Engineer: A phenylalanine on a target helix, ringed by side chains from both binder helices, marks this site. The target is the Lactobacillaceae UPF0291 protein FAM23169_02469: MNEQEKKELQSKISDDVFKELIPRINELAHKAKEEGLTELEKLEQAKLRKKYVAHFRENFKKQIEMMKVYDKNGHEVTPDKVKEVQRHKGLRDD

The starting minibinder, 64 residues long, is: SDYRPEFPHSEEIGESKKELDKILKRAKILHGKSPSGFNPPLLAVQLNKKDKKKFKKVIDKYLN

This is the structural model for those sequences.
């Protein structure tokens, strides 16, 4: 793995959106357990959870789409769905 | 690290990520396989037969 590929993989693991979301989501979860939430806090909790799920799915999809998979004999066995996405994005010329 | 926030159903969201992370940990990272320059940003990996099947299951769940 070259330095460019390593940096890209590391940046996908370290995500500023998750760093913003997770502390507040956890704070609201703890508060709900100990005190209960106001109606405004319940709305905030639902919004943050929805945003987390959407962002997680987006990041996960991006990671999967950027992979080429080979077997031990050197034949490409990338799933066809992944190849299709790569072709649409101009990342594959076959 | 902590991709699992504390709320109901967060385990389901995280299970596919955990499985992918395990697959990638076992994978052999291949270098420079595409002559067209697709490798940045594409990552080439070599998987055994079992992990290929697991990878496809993860794909089918999230890339429909």
């Amino acid at each position: 793995m070259n330095e460019q590929e390593k940096k890209e993989l590391q940046s996908k693991i370290s995500d500023d959106v998750f760093k913003e979301l997770i502390p507040r989501i956890n704070e609201l979860a703890h508060k709900a357990k100990e005190e209960g939430l106001t109606e405004l806090e319940k709305l905030e909790q639902a919004k943050l959870r929805k945003k987390y799920v959407a962002h997680f799915r987006e990041n996960f999809k991006k990671q999967i789409e950027m992979m080429k998979v080979y077997d031990k004999n050197g034949h490409e066995v990338t799933p066809d769905k992944v190849k299709e996405v790569q072709r649409h994005k101009g990342l594959r010329d076959d | 690290s902590d991709y699992r926030p504390e709320f109901p159903h967060s385990e389901e969201i995280g299970e596919s990520k955990k499985e992918l992370d395990k697959i990638l940990k076992r994978a052999k990272i291949l270098h420079g396989k595409s002559p067209s320059g697709f490798n940045p940003p594409l990552l080439a990996v070599q998987l055994n037969k079992k992990d290929k099947k697991k990878f496809k299951k993860v794909i089918d769940k999230y890339l429909n």

Analyst: That residue is the target's Phe60. The binder also pairs its strand with the target's, along Met66 to Tyr70. Every structure and binding outcome here is a computer prediction, with nothing measured.

Engineer: The first candidate changes the binder's histidine 9 to glutamate and proline 41 to alanine. What happens?

Analyst: His9, in the first helix, has no lasting contact, and Pro41, in a loop, grazes target Met66. The pair is predicted to bind more tightly and becomes the incumbent, on which further mutations are made. Glu9 brushes target Val53 and Ala41 still grazes Met66, which hardly explains the gain. Neither mutation can be credited alone.

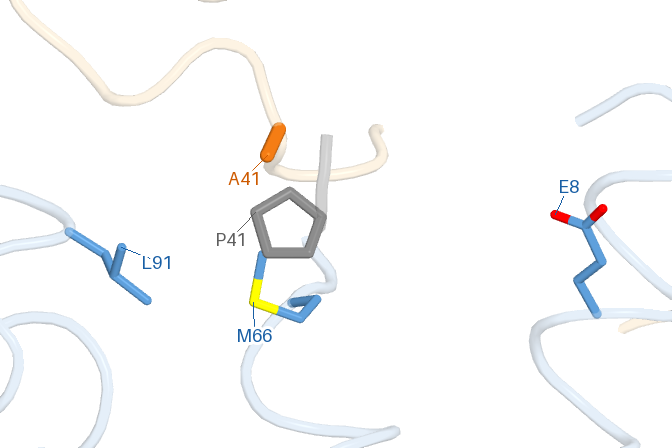
Proline 41 to alanine, with the old side chain gray, the new one orange, and target Glu8, Met66 and Leu91 blue. These views use one predicted model apiece and draw its polar contacts as dashes; the text counts only contacts that most of the models share.

Engineer: What about leucine 43 to lysine, in the binder's strand?

Analyst: Leu43 forms backbone hydrogen bonds with target Met66 and Lys68. Predicted binding is about the same, so the incumbent stays. Lysine keeps those bonds, which probably depend little on the side chain.

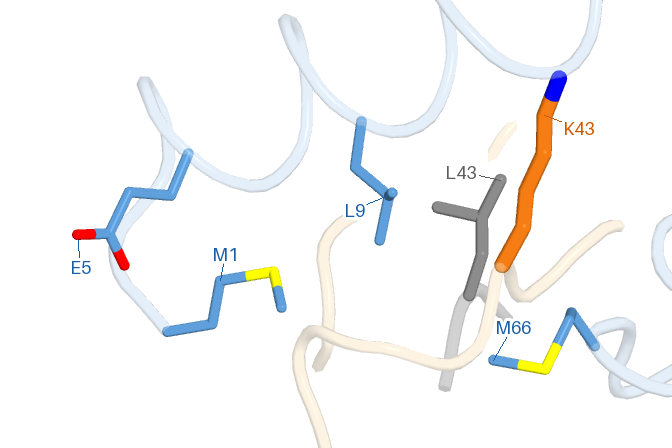
Leucine 43 to lysine, with target Met1, Glu5, Leu9 and Met66.

Engineer: And leucine 47 to lysine, further along?

Analyst: Leu47 rests against target Val69 and pairs its backbone with Tyr70. This candidate underperforms in silico and is dropped. Lys47 holds neither contact, the binder shifts, and its Leu43 loses the bond to target Met66. A hydrophobic side chain here likely anchors the strand.

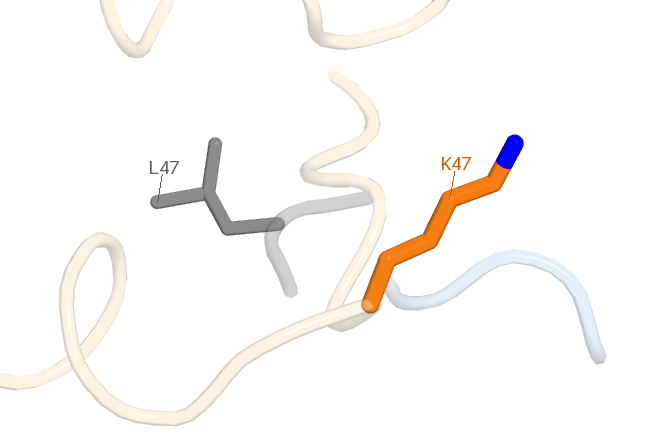
Leucine 47 to lysine, with the old binder laid onto the new pose.

Engineer: How does isoleucine 59 to valine fare, in the second helix?

Analyst: Ile59 touches target Ile64, Lys81 and Val82. The mutation is predicted to boost binding and is carried forward. Val59 meets target Pro79 and Val82, while binder Phe55, Val58 and Leu63 all gain contact with target Ile64. The smaller side chain may let the helix settle closer.

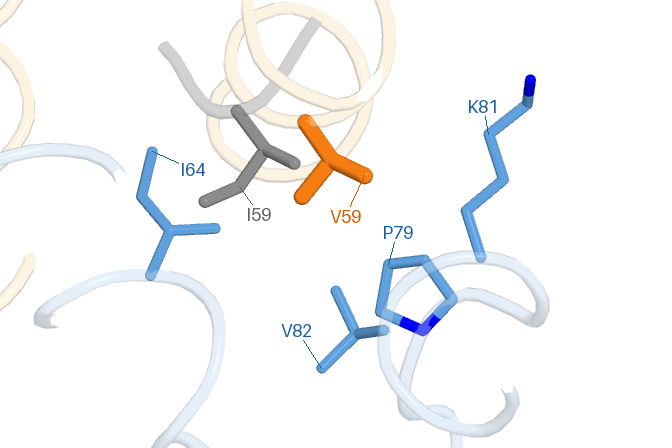
Isoleucine 59 to valine, with target Ile64, Pro79, Lys81 and Val82.

Engineer: Next, aspartate 21 to tyrosine with leucine 30 to phenylalanine?

Analyst: Asp21, in the first helix, skims target Gln63, and loop residue Leu30 leans on target Tyr70. The candidate performs much like the incumbent in silico and is set aside. Tyr21 finds no stable partner, and Phe30 simply takes over the Tyr70 contact.

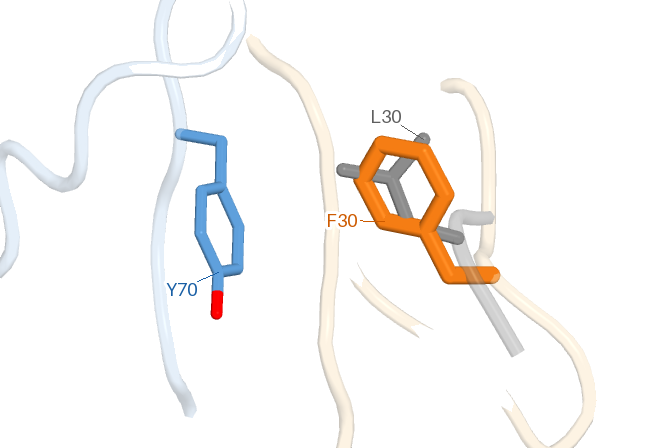
Leucine 30 to phenylalanine, with target Tyr70.

Engineer: Serine 16 to aspartate, together with glutamine 46 to methionine?

Analyst: Ser16, in the first helix, touches target Phe60. Gln46, in the strand, lies against target Asp71 and Lys72, hydrogen bonding to the Asp71 backbone. Predicted binding hardly moves, and neither mutation is kept. Both new residues retain the packing, but methionine loses the hydrogen bond, suggesting it is dispensable.

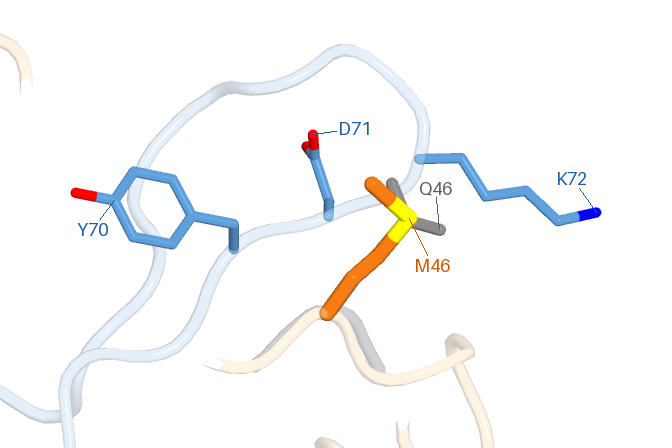
Glutamine 46 to methionine, with target Tyr70, Asp71 and Lys72.

Engineer: What does arginine 4 to glutamine do?

Analyst: Arg4, in the opening loop, bonds through its backbone to target Asn26. The result is a comparable predicted binder, so arginine stays. Glutamine's backbone makes the same bond.

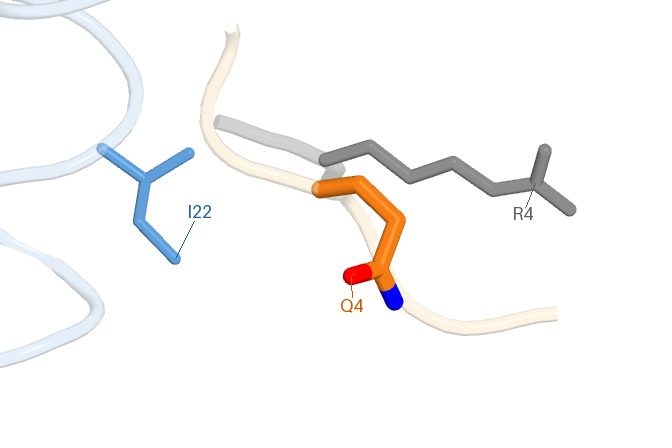
Arginine 4 to glutamine, with target Ile22.

Engineer: And alanine 41 to arginine?

Analyst: Ala41 only brushes target Met66. The candidate ties in silico, leaving the incumbent in place. Arginine's contact is equally faint, so this side chain seems peripheral.

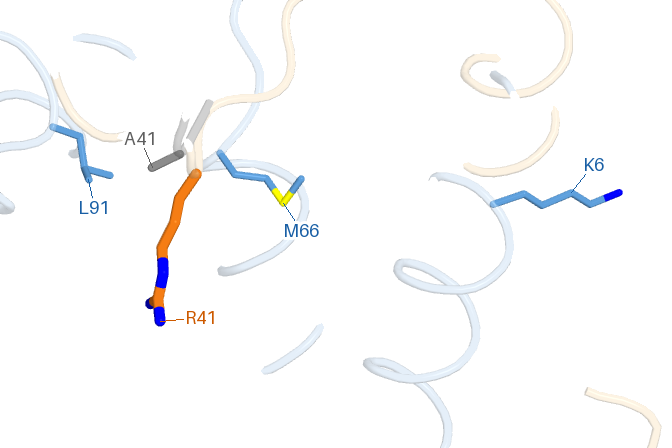
Alanine 41 to arginine, with target Lys6, Met66 and Leu91.

Engineer: How about asparagine 48 to serine plus lysine 56 to leucine?

Analyst: Loop residue Asn48 has no persistent contact, while Lys56, in the second helix, meets target Pro79. Binding is predicted to be similar, and neither is adopted. Ser48 stays unengaged, Leu56 keeps the Pro79 contact, and binder Tyr3 picks up target Ile13. Leucine may just replace the hydrocarbon part of lysine.

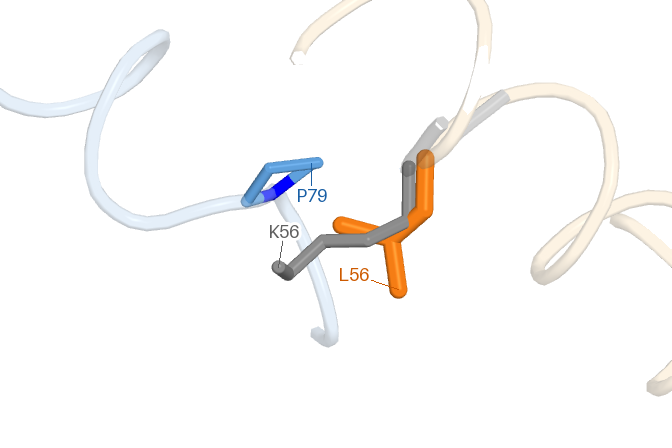
Lysine 56 to leucine, with target Pro79.

Engineer: What comes of leucine 63 to phenylalanine, near the binder's tail?

Analyst: Leu63 sits against target Ile64, Glu65 and Val82. The prediction is essentially level, so leucine remains. The ring additionally reaches target Lys61, Lys81 and Val85, but contacts elsewhere reshuffle, with target Ile64 trading binder Val58 for Leu20. Gains and losses may cancel.

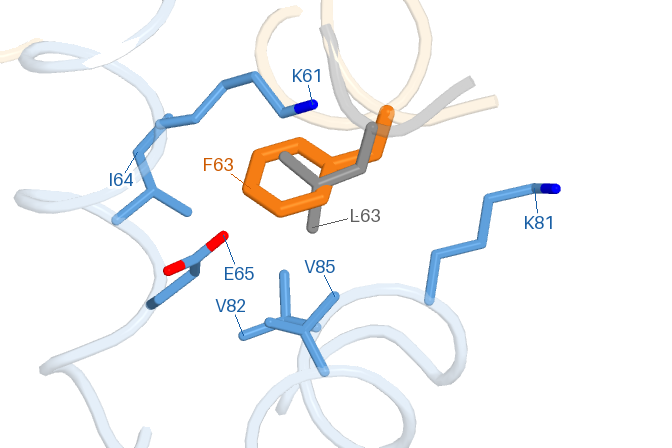
Leucine 63 to phenylalanine, with target Lys61, Ile64, Glu65, Lys81, Val82 and Val85.

Engineer: Tyrosine 3 to phenylalanine, at the other end?

Analyst: Tyr3 touches target Ile22. Predicted binding is little altered, and the incumbent stands. Phe3 has no consistent contact, so that interaction probably contributes little.

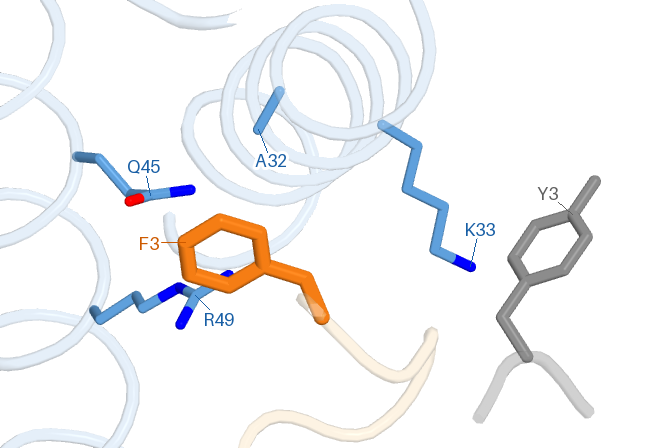
Tyrosine 3 to phenylalanine, with the old binder laid onto the new pose, and target Ala32, Lys33, Gln45 and Arg49.

Engineer: And glutamate 9 to aspartate?

Analyst: Glu9 lightly touches target Arg49 and Val53. The two perform alike in silico, so glutamate is retained. The shorter aspartate skims only Val53, apparently giving up little.

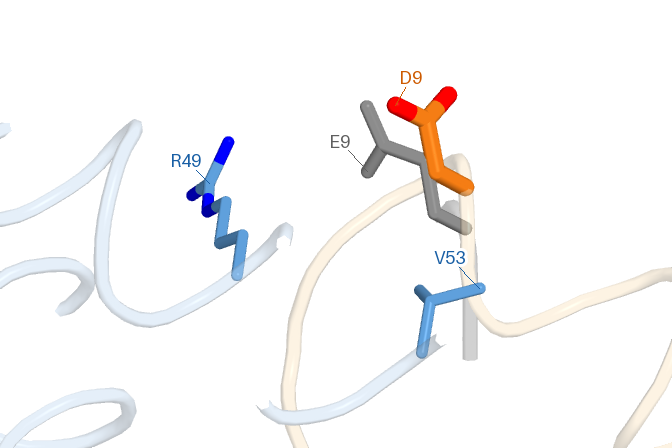
Glutamate 9 to aspartate, with target Arg49 and Val53.

Engineer: What about arginine 4 to lysine?

Analyst: Arg4 still has its backbone bond to target Asn26. No real change in binding is predicted, and the incumbent stays. Lysine preserves the bond as glutamine does, consistent with a tolerant position.

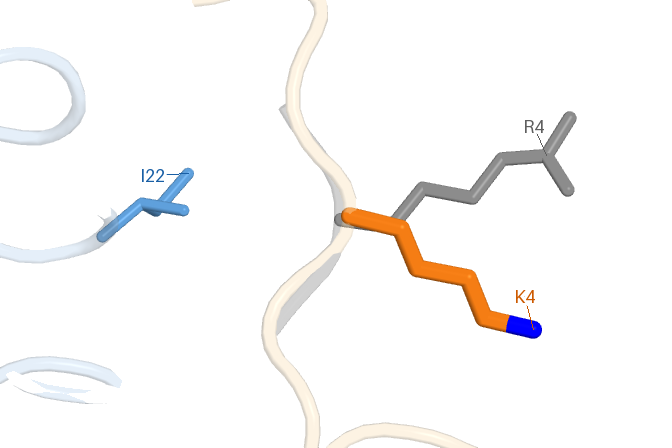
Arginine 4 to lysine, with target Ile22.

Engineer: How does proline 35 to glutamate fare?

Analyst: Pro35, in the loop before the strand, lies against target Tyr70. This candidate is a better predicted binder and becomes the incumbent. Glu35 itself has no steady partner. Elsewhere, binder Arg4, Pro5 and Ile13 gain contacts with target Phe56, Ile25 and Phe60 respectively, while the backbone bonds to target Asn26 disappear. Removing proline may let the binder reseat, though the local contacts don't explain the gain.

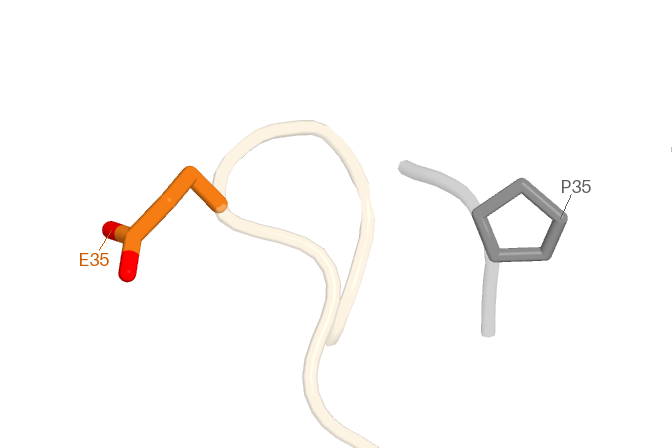
Proline 35 to glutamate, with the old binder laid onto the new pose.

Engineer: And lysine 17 to glutamate, in the first helix?

Analyst: Lys17 lies across target Phe56 and Phe60 and hydrogen bonds to Gln63. The mutant is predicted to bind more weakly and is discarded. Glu17 keeps only Phe56. Binder Glu9 also loses a salt bridge to target Arg49, and binder Arg4 and Ile13 lose their new aromatic contacts. Lysine's long chain probably covers the rings while its amine donates a hydrogen bond, a combination glutamate cannot supply.

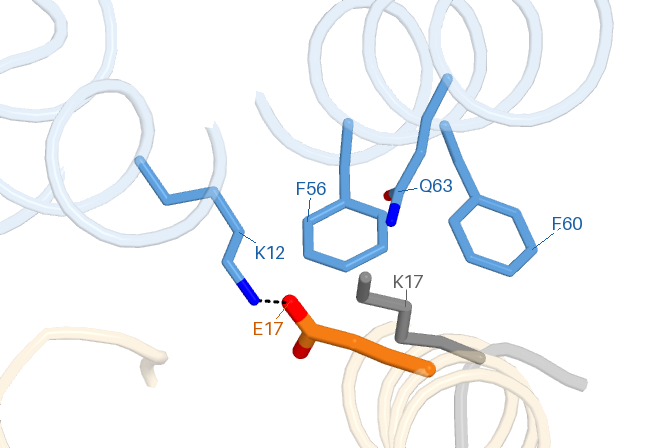
Lysine 17 to glutamate, with target Lys12, Phe56, Phe60 and Gln63.

Engineer: What does alanine 44 to tyrosine do in the strand?

Analyst: Ala44 touches target Tyr70. The candidate roughly matches the incumbent in silico and is not kept. Tyr44 adds target Lys68, while binder Leu20 loses target Met67, perhaps an even trade.

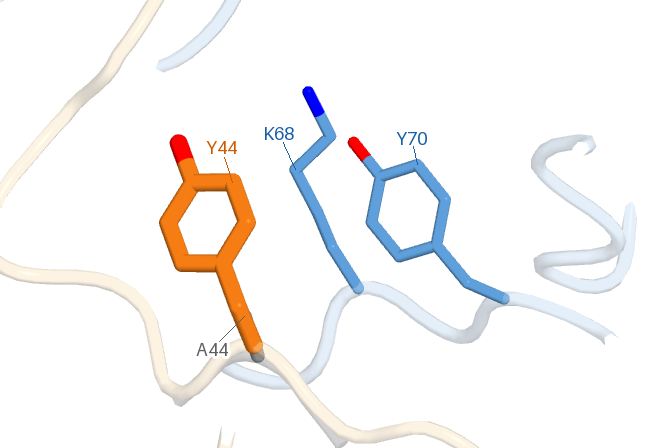
Alanine 44 to tyrosine, with target Lys68 and Tyr70.

Engineer: Which design comes out best overall?

Analyst: The incumbent, carrying histidine 9 to glutamate, proline 35 to glutamate, proline 41 to alanine and isoleucine 59 to valine. It is a far better predicted binder than the start: SDYRPEFPESEEIGESKKELDKILKRAKILHGKSESGFNPALLAVQLNKKDKKKFKKVVDKYLN

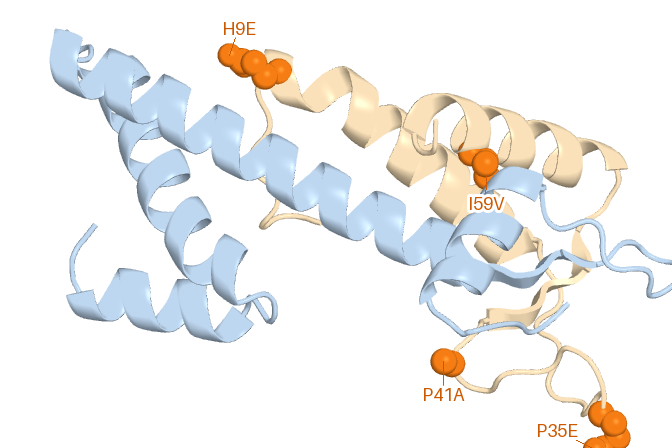
The final complex, with the target pale blue, the binder pale orange, and side chains that differ from the start as orange spheres.

Engineer: So what does this target want from a binder?

Analyst: The predictions favor nonpolar cover for target Phe60, supplied by binder Ile13, Leu20, Val58 and Tyr62, with a long hydrogen bond donor such as lysine at position 17. They favor a strand paired with target Met66 to Tyr70 through binder positions 43, 45 and 47, with hydrophobic Leu47 against target Val69. In the second helix, compact Val59 appears to help Phe55 and Leu63 reach target Ile64. The preferred design also sets Glu9 opposite target Arg49 and has glutamate in place of proline at 35.

They disfavor lysine at binder position 47 and glutamate at 17, and larger aromatic side chains at 30, 44 or 63 bring no evident predicted benefit.